The binder, a nanobody, covers a surface of loops and helix edges on NIF3 (NGG1p interacting factor) from Parabasalia, where exposed prolines and aromatic rings lie among polar side chains. All structures and effects on binding here are computed predictions, and none has been measured.

Target sequence, possibly a single domain: MGEAYCFVTYVPVPQIEQVKEALCAAGAGRIGNYDCCMWQTLGTGQFRPLEGSNPFIGKQNIVEHVEEIKLEMVVTRDKIQDVVAALKKSHPYETPAYQYWLCHIK

Starting design: EVQLVESGGGQVETGGSLRLSCQASGSTSRLNVMAWFRQRPGKEREFVATIKLRSGSTTYGSSVKGRFTISRDNAKSTVYLQMNSLKPEDTAVYYCYAFAPGYESWGQGTQVTVSS

Modelled complex:
């Protein structure tokens, strides 16, 4: 009850469960007497490789589509750095996309 | 493309050890991750262990942590799964997995059977 971060990341489907486990262990998704509180949505991510990129698949200037899980949870201020570190360790990308912003929770 | 060939599966008694190998061939230099998954009888495929190929960082599923170790020999493009203190519930088909953004490859699987 108060302020915490809304935290969002995007994870390839086969790796979603191990990423969720790592984030929970770092303290993500704690709300009162519940933990591991998370929401996920299956969706389609996209990217277009530009000049100078070295993608494993896809061609320069052609939009590629990949299946991903959008994963959302609440993270308290005192845990945000631990959660970001856990994400970077567990996520299959070297530089995973994530966003967080301050929000009011009830 | 990347082809993955697992080996080292077989039968072993409870408390025993096995070492699985997965050799990657083809366009392996840009892979980010190699990992092991397993599918136990009647269950969905589940995560076992992963290794990030650049950093060497490893992550384990909770049911195998402390008993299994993933490692890689970069020169041979091979990852290993050392399985110690095996239990009947470790009986499964074990799959090698390789990943790069927008790309994934699965091996055909190797059977591990742990008898009591």
């Amino acid at each position: 009850m108060g302020e915490a971060y809304c935290f969002v990341t995007y994870v390839p489907v086969p790796q979603i469960e191990q990423v969720k486990e790592a984030l929970c262990a770092a303290g993500a998704g704690r709300i009162g007497n519940y933990d591991c509180c998370m929401w996920q949505t299956l969706g389609t991510g996209q990217f277009r490789p530009l000049e100078g990129s070295n993608p494993f698949i896809g061609k320069q200037n052609i939009v590629e589509h990949v299946e991903e899980i959008k994963l959302e949870m609440v993270v308290t201020r005192d845990k945000i750095q631990d959660v970001v570190a856990a994400l970077k360790k567990s996520h299959p990308y070297e530089t995973p996309a994530y966003q967080y912003w301050l929000c009011h929770i009830k | 493309e990347v082809q993955l060939v697992e080996s080292g599966g077989g039968q072993v008694e409870t408390g025993g050890s096995l070492r699985l190998s997965c050799q990657a061939s083809g366009s392996t230099s840009r892979l980010n991750v190699m990992a092991w998954f397993r599918q136990r009888p009647g269950k969905e495929r589940e995560f076992v262990a992963t290794i990030k190929l650049r950093s060497g960082s490893t992550t384990y599923g909770s049911s195998v942590k402390g008993r299994f170790t993933i490692s890689r020999d970069n020169a041979k493009s091979t990852v290993y799964l050392q399985m110690n203190s095996l239990k009947p519930e470790d009986t499964a088909v074990y799959y090698c997995y390789a990943f790069a953004p927008g790309y994934e490859s699965w091996g055909q699987g190797t059977q591990v059977t742990v008898s009591s």

Numbering is sequential along each chain, with no antibody scheme. At the start, the binder's CDR1 and CDR3 surround target Phe56, CDR2 and CDR3 meet the target's Lys88 to Glu94 stretch, and the framework lies against target Pro14, Gln18 and Glu21. Changes are always in the binder, and the residues they touch are the target's. The starting design is the first lead.

## Trial 1: positions 54 and 100

Arginine 54 to leucine alters a CDR2 residue resting on Glu94, and alanine 100 to valine a CDR3 residue against Phe56. The pair is expected to weaken binding greatly. The variant cannot be placed reliably. Lost charge pairing or crowding at Phe56 could each be responsible.

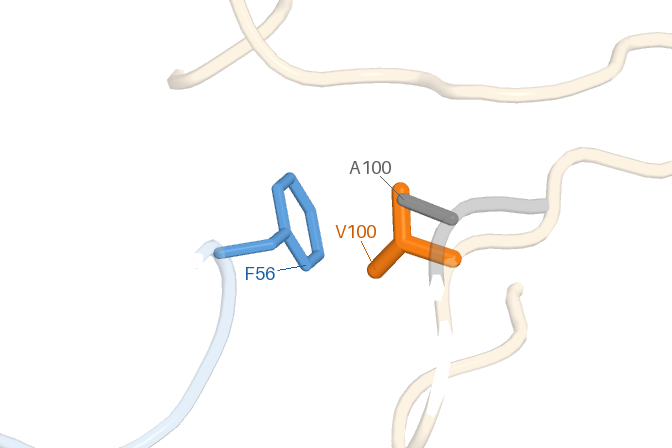
Alanine 100 to valine beside target Phe56, with the old side chain gray, the new one orange and the target blue. In every panel, a dashed line is a polar contact in that particular model; the discussion ignores those that don't recur across predictions.

## Trial 2: position 52

Lysine 52 to tyrosine replaces a CDR2 side chain that hydrogen bonds to the backbone of Lys88 and His91. Against the current lead, predicted binding favors the lead by a wide margin. No dependable pose emerges. A rigid ring probably cannot replace a flexible, charged amine among backbone carbonyls at a helix end.

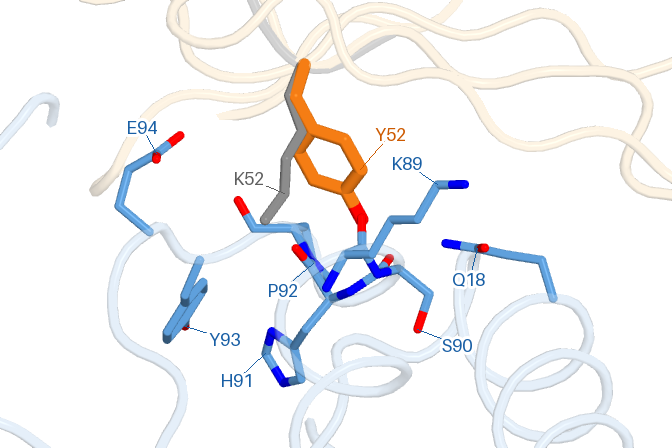
Lysine 52 to tyrosine, laid onto the earlier pose, near target Lys88 to Glu94.

## Trial 3: positions 32 and 101

Asparagine 32 to lysine affects a CDR1 residue grazing Pro92, Tyr93 and Glu94, while proline 101 to leucine affects a CDR3 residue against Tyr93. With these changes, predicted binding holds. Lys32 finds no steady partner, Leu101 touches Tyr93 and target Phe47, and binder Thr58 gains a backbone hydrogen bond to Lys89. The added contacts bring no evident benefit.

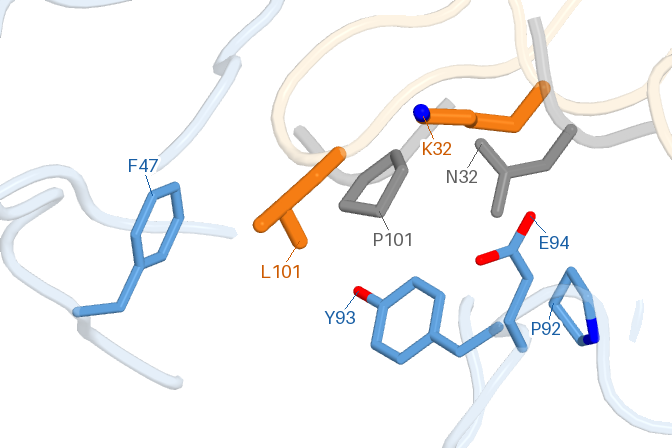
Proline 101 to leucine and asparagine 32 to lysine, with target Phe47, Pro92, Tyr93 and Glu94.

## Trial 4: position 99

Phenylalanine 99 to glutamine removes a CDR3 ring lying against Pro12, Pro92 and Tyr93. This is expected to leave binding about as is. Gln99 only brushes those residues, suggesting that the ring's packing is dispensable in this design.

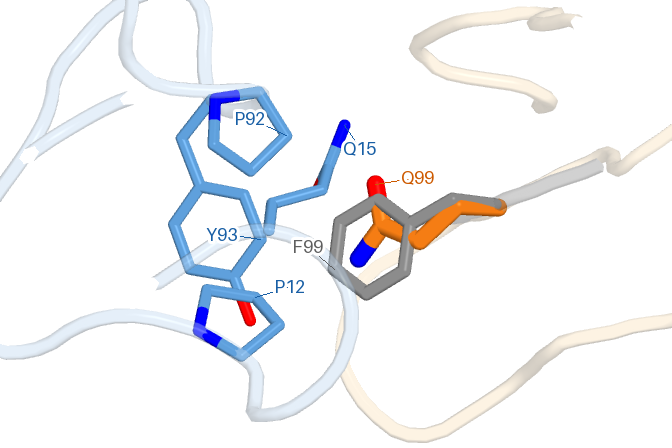
Phenylalanine 99 to glutamine, with target Pro12, Gln15, Pro92 and Tyr93.

## Trial 5: positions 32 and 97

Asparagine 32 to histidine alters the light contact with Pro92 to Glu94, and tyrosine 97 to arginine replaces a CDR3 ring on Pro14 and Gln15. In predicted binding, the current lead has a large advantage. The variant's placement is uncertain. Arginine may cover the proline poorly, though the histidine could also contribute.

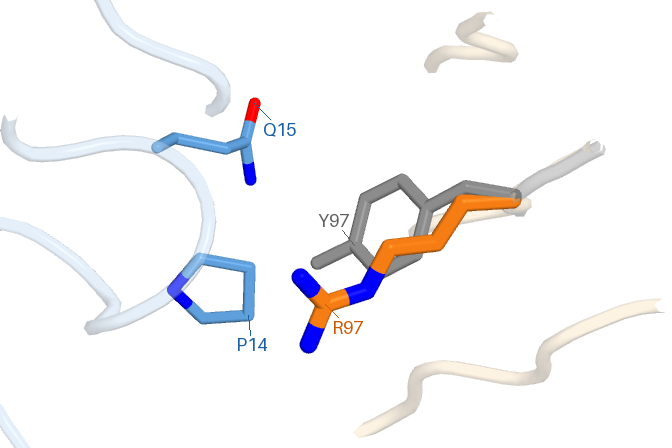
Tyrosine 97 to arginine, laid onto the earlier pose, beside target Pro14 and Gln15.

## Trial 6: positions 31 and 99

Leucine 31 to valine shortens a CDR1 contact with Phe56, and phenylalanine 99 to isoleucine replaces the ring on Pro12, Pro92 and Tyr93. Here predicted binding worsens, and the pose is unresolved. Since position 99 tolerates glutamine, lost reach toward Phe56 is a plausible cause, but isoleucine's branching may also fit badly.

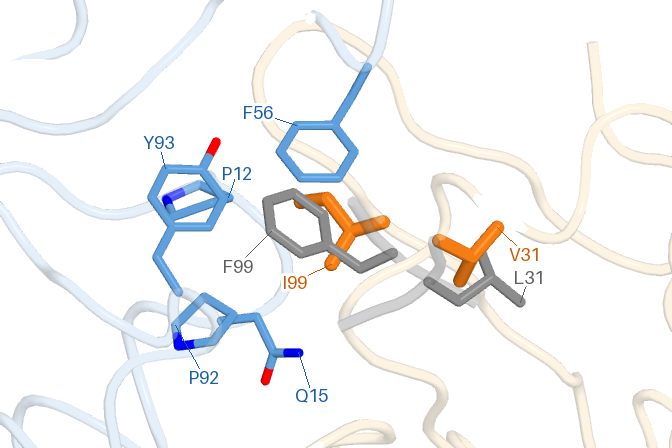
Phenylalanine 99 to isoleucine and leucine 31 to valine, with target Pro12, Gln15, Phe56, Pro92 and Tyr93.

## Trial 7: position 59

Threonine 59 to asparagine changes a CDR2 residue just within reach of Gln18, Lys89 and Ser90. Binding is expected to stay much the same. Asn59 hydrogen bonds to Gln18, but such a bond may do little more than replace one to water.

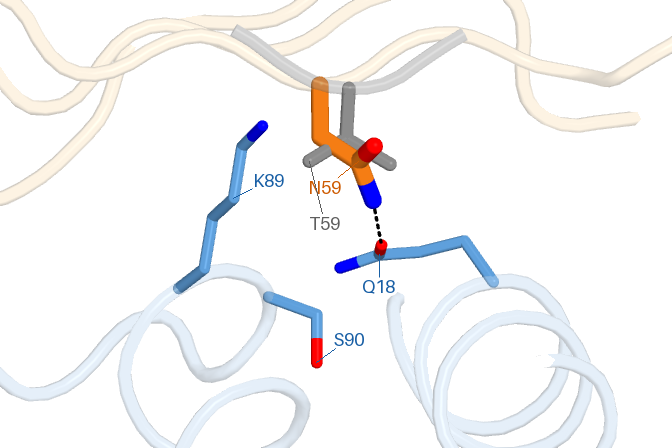
Threonine 59 to asparagine, with target Gln18, Lys89 and Ser90.

## Trial 8: positions 27 and 102

Serine 27 to glutamine lengthens a CDR1 residue on Phe56, and glycine 102 to arginine adds a CDR3 side chain where Ile57 and Val66 are only skimmed. Predicted binding is roughly a tie with the current lead.

Arg102 lies against target Phe47, Val66 and Tyr93, hydrogen bonding to the last, and binder Asn32 bonds to the Pro92 backbone. However, Gln27 only grazes Phe56, binder Val2 and Leu31 leave that ring, and binder Ser62 loses its bond to Glu21. Gains and losses may cancel.

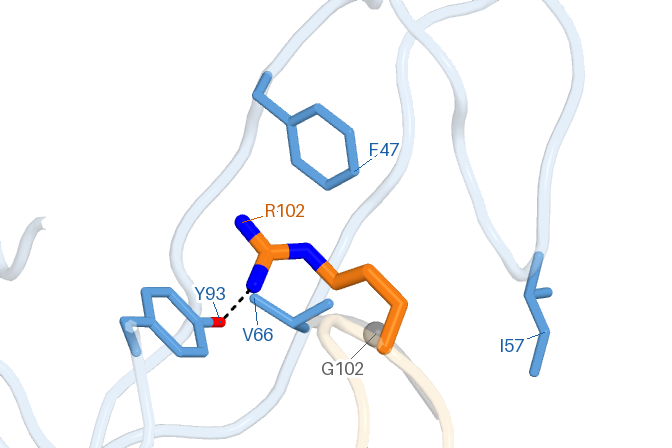
Glycine 102 to arginine, with target Phe47, Ile57, Val66 and Tyr93.

## Trial 9: position 100

Alanine 100 to tryptophan puts a double ring where a methyl group meets Phe56. With this change, predicted binding worsens. No trustworthy pose is found. The site probably has little spare room, which would also fit the valine result in trial 1.

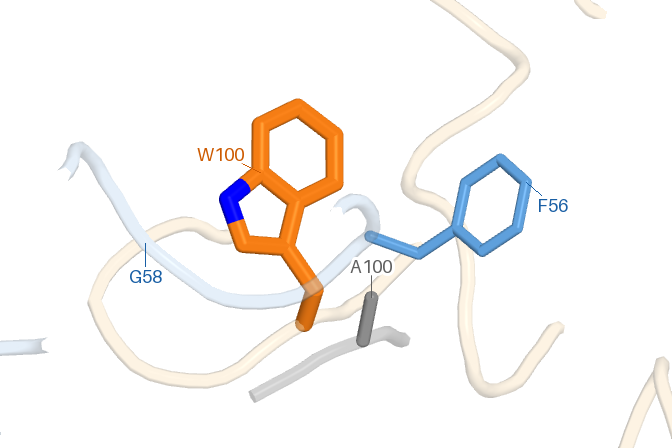
Alanine 100 to tryptophan, with target Phe56 and Gly58.

## Trial 10: positions 30 and 32

Arginine 30 to serine shortens a CDR1 residue that lies on Asn54 and Phe56 and hydrogen bonds to the Pro55 backbone. Asparagine 32 to serine trims the light contact with Pro92 to Glu94. Together they are expected to weaken binding. The binding mode is unclear. Serine probably lacks arginine's reach, though neither change is tested alone.

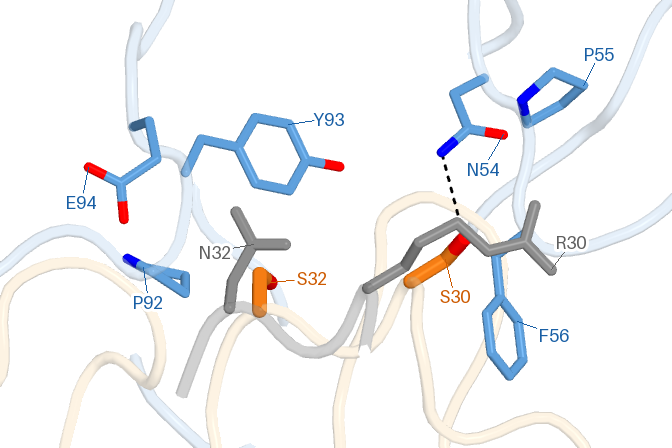
Arginine 30 to serine and asparagine 32 to serine, with target Asn54 to Phe56 and Pro92 to Glu94.

## Trial 11: positions 55 and 59

Serine 55 to threonine alters a CDR2 residue with no steady contact, and threonine 59 to tyrosine enlarges one grazing Gln18, Lys89 and Ser90. In predicted binding, the variant has the advantage and becomes the current lead. Thr55 remains unengaged, while Tyr59 rests on Gln18 and Ala22 and hydrogen bonds to the Ala22 backbone. Reaching this helix may help, but the two changes are not separated.

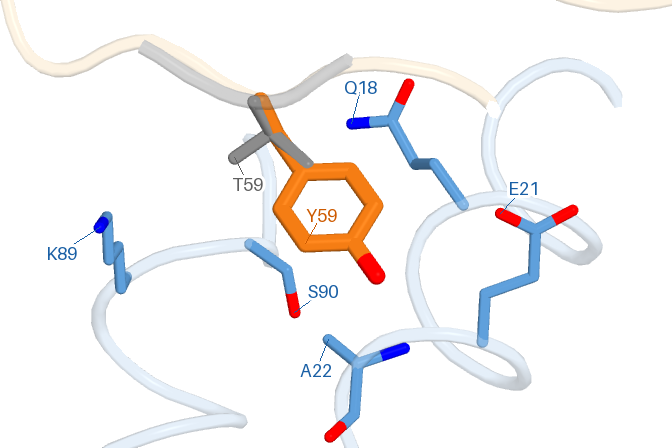
Threonine 59 to tyrosine, with target Gln18, Glu21, Ala22, Lys89 and Ser90.

## Trial 12: position 33

Valine 33 to glycine removes a CDR1 side chain touching Pro92. Predicted binding improves, and the change joins the current lead. Gly33 has no steady contact. Binder Lys52 now rests on Glu94, but Tyr59 loses its bond to Ala22 and Phe99 leaves Pro12 and Tyr93. The contacts do not readily explain the gain, though removing bulk may let the loops settle differently.

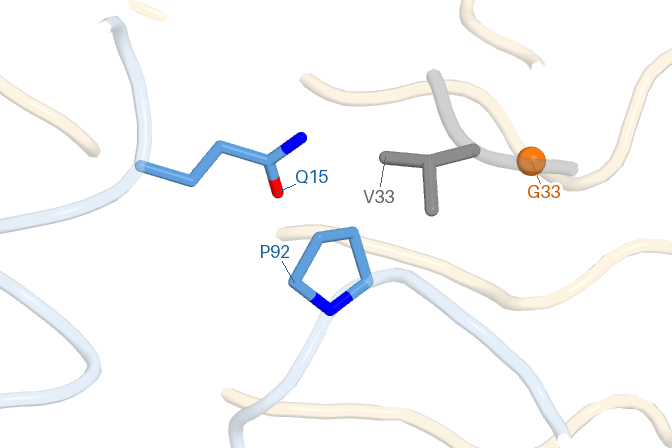
Valine 33 to glycine, with target Gln15 and Pro92.

## Trial 13: position 59

Tyrosine 59 to isoleucine replaces a ring now spanning Gln18, Ala22, Lys89 and Ser90. This is expected to weaken binding. Ile59 keeps only Lys89 and Ser90, and binder Lys52 stops touching Glu94. The shorter side chain seems unable to bridge the two helices.

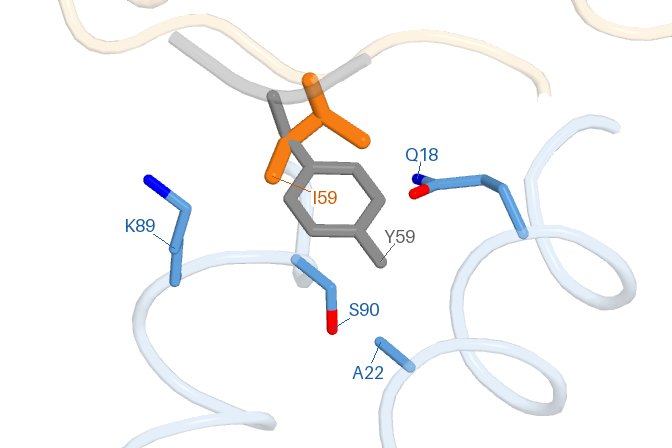
Tyrosine 59 to isoleucine, with target Gln18, Ala22, Lys89 and Ser90.

## Trial 14: positions 59 and 99

Tyrosine 59 to valine replaces the same ring, and phenylalanine 99 to arginine replaces one now resting on Pro92. Predicted binding strongly favors the current lead.

Val59 touches only Lys89. Arg99 meets Pro12, Pro92 and Tyr93 and hydrogen bonds to Gln15, and binder Ser27 gains contact with Phe56. Meanwhile, binder Lys52 loses a bond to the Tyr93 backbone, Arg54 its salt bridge with Glu94, and Tyr97 its contact with Gln15. Shortening position 59 probably costs something, as in trial 13, and arginine may add to that.

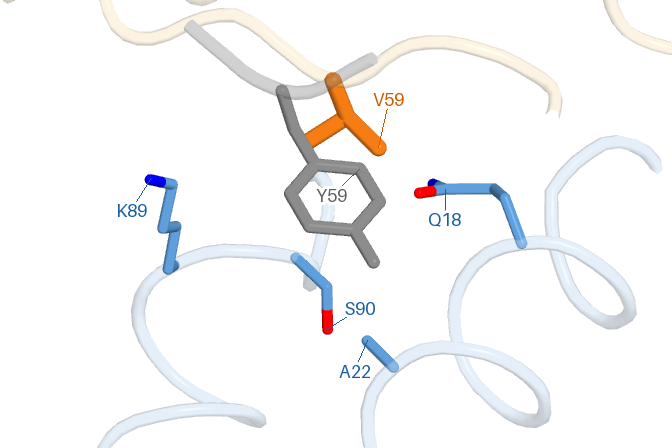
Tyrosine 59 to valine, with target Gln18, Ala22, Lys89 and Ser90.

## Trial 15: positions 52 and 99

Lysine 52 to glutamine replaces a residue bonded to the backbone of Lys88, His91 and Tyr93 and resting on Pro92 and Glu94. Phenylalanine 99 to tyrosine adds a hydroxyl to the ring on Pro92. Here predicted binding worsens sharply, with no convincing pose. Given trial 2, losing the lysine's charged amine is the likelier cause.

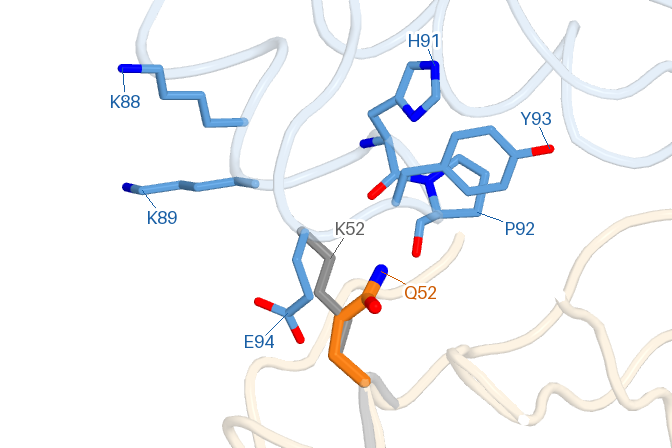
Lysine 52 to glutamine, laid onto the earlier pose, with target Lys88, Lys89 and His91 to Glu94.

## Trial 16: positions 30 and 99

Arginine 30 to leucine changes the residue holding Asn54, Pro55 and Phe56, and phenylalanine 99 to arginine replaces the ring on Pro92. The pair is expected to weaken binding. Leu30 keeps only Phe56. Arg99 touches Pro12, Pro92 and Tyr93, while binder Pro101 leaves Tyr93. The lost Pro55 hydrogen bond may matter, but Arg99 also appears in the unfavorable trial 14.

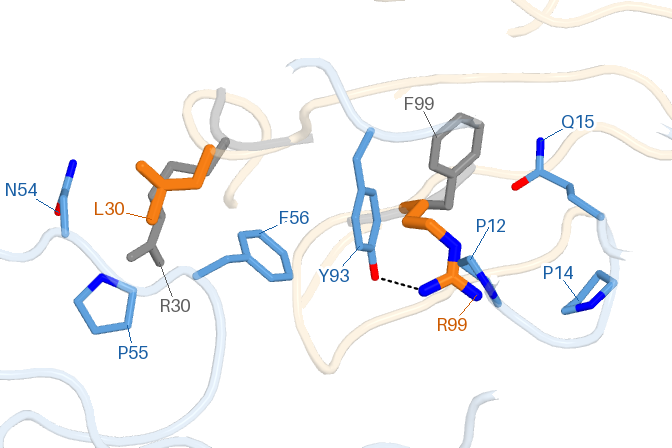
Arginine 30 to leucine and phenylalanine 99 to arginine, with target Pro12, Pro14, Gln15, Asn54 to Phe56 and Tyr93.

## Trial 17: positions 50 and 99

Threonine 50 to valine alters a CDR2 residue skimming Gln15 and Gln18, and phenylalanine 99 to tyrosine extends the ring on Pro92. Predicted binding favors the variant, which becomes the current lead.

Val50 stays marginal, while Tyr99 lies on Pro92 and Tyr93 and hydrogen bonds to the Pro92 backbone. Binder Lys52 trades its Tyr93 bond for packing, Thr55 meets Glu94, Arg54 loses its salt bridge, and Tyr59 leaves Ala22. The new hydroxyl plausibly helps when Lys52 is present, although valine's share is unknown.

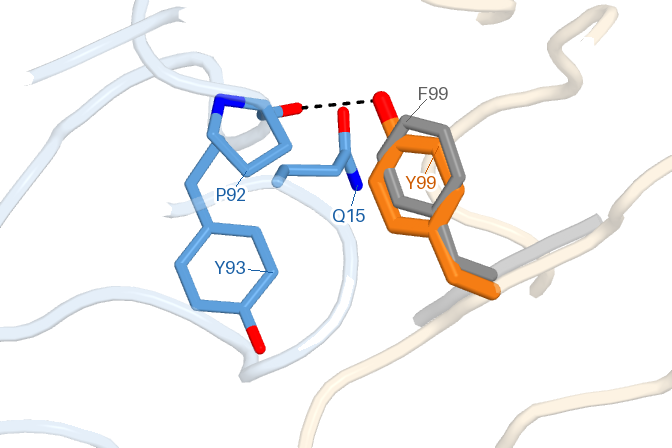
Phenylalanine 99 to tyrosine, with target Gln15, Pro92 and Tyr93.

## Trial 18: position 97

Tyrosine 97 to phenylalanine removes the hydroxyl from a ring on Pro14. Predicted binding holds, so the current lead stays. Phe97 touches Pro14 and Gln15, binder Glu104 reaches Pro14, and Lys52 stops packing against Tyr93. The hydroxyl appears dispensable.

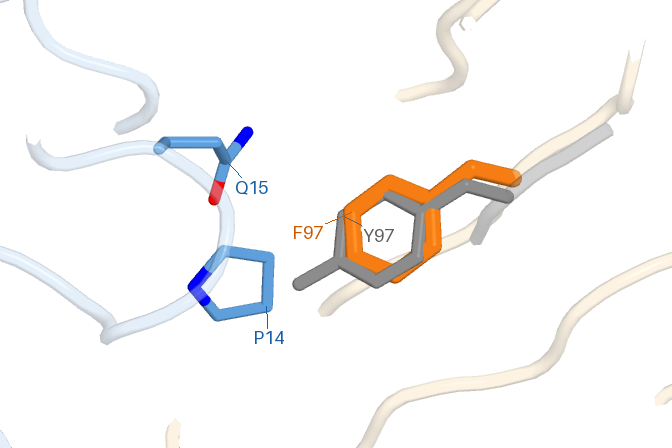
Tyrosine 97 to phenylalanine, with target Pro14 and Gln15.

## What the target wants

The best design comes from trial 17 and carries Gly33, Val50, Thr55, Tyr59 and Tyr99. It is predicted to bind far better than the start, with moderate confidence in the modelled interface.

Final design: EVQLVESGGGQVETGGSLRLSCQASGSTSRLNGMAWFRQRPGKEREFVAVIKLRTGSTYYGSSVKGRFTISRDNAKSTVYLQMNSLKPEDTAVYYCYAYAPGYESWGQGTQVTVSS

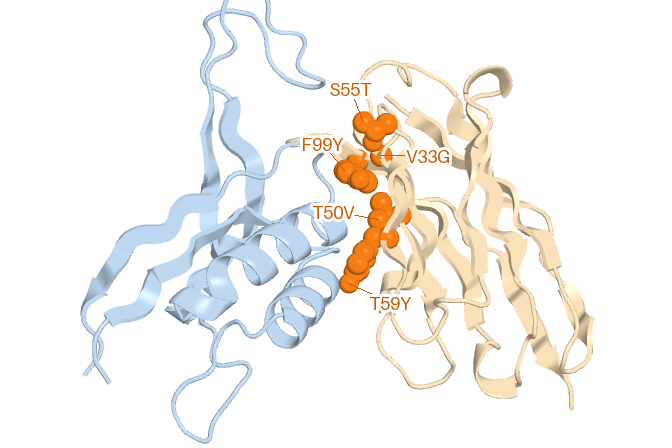
The final complex, with the target pale blue, the binder pale orange and the changed side chains as orange spheres.

Along the target's Lys88 to Glu94 stretch, the predictions favor lysine at binder position 52 to bond with the backbone, and glycine over valine at 33. The preferred design also has Tyr99 bonded to Pro92, Thr55 bonded to Glu94 and Tyr59 against Lys89 and Ser90, though each arrives alongside another change.

Around target Phe56, they favor keeping the binder's long Arg30, nonpolar Leu31 and small Ala100, supported by Val2 and Tyr103. Target Pro14 suits aromatic cover from binder Phe37, Trp106 and either tyrosine or phenylalanine at 97. Binder Phe47 and Ser62 continue to hold target Gln18 and Glu21.

The predictions disfavor replacing binder Lys52, enlarging Ala100 or swapping Tyr59 for a shorter aliphatic residue. Less certainly, they disfavor shortening Arg30 or Leu31 and placing arginine at 97 or 99.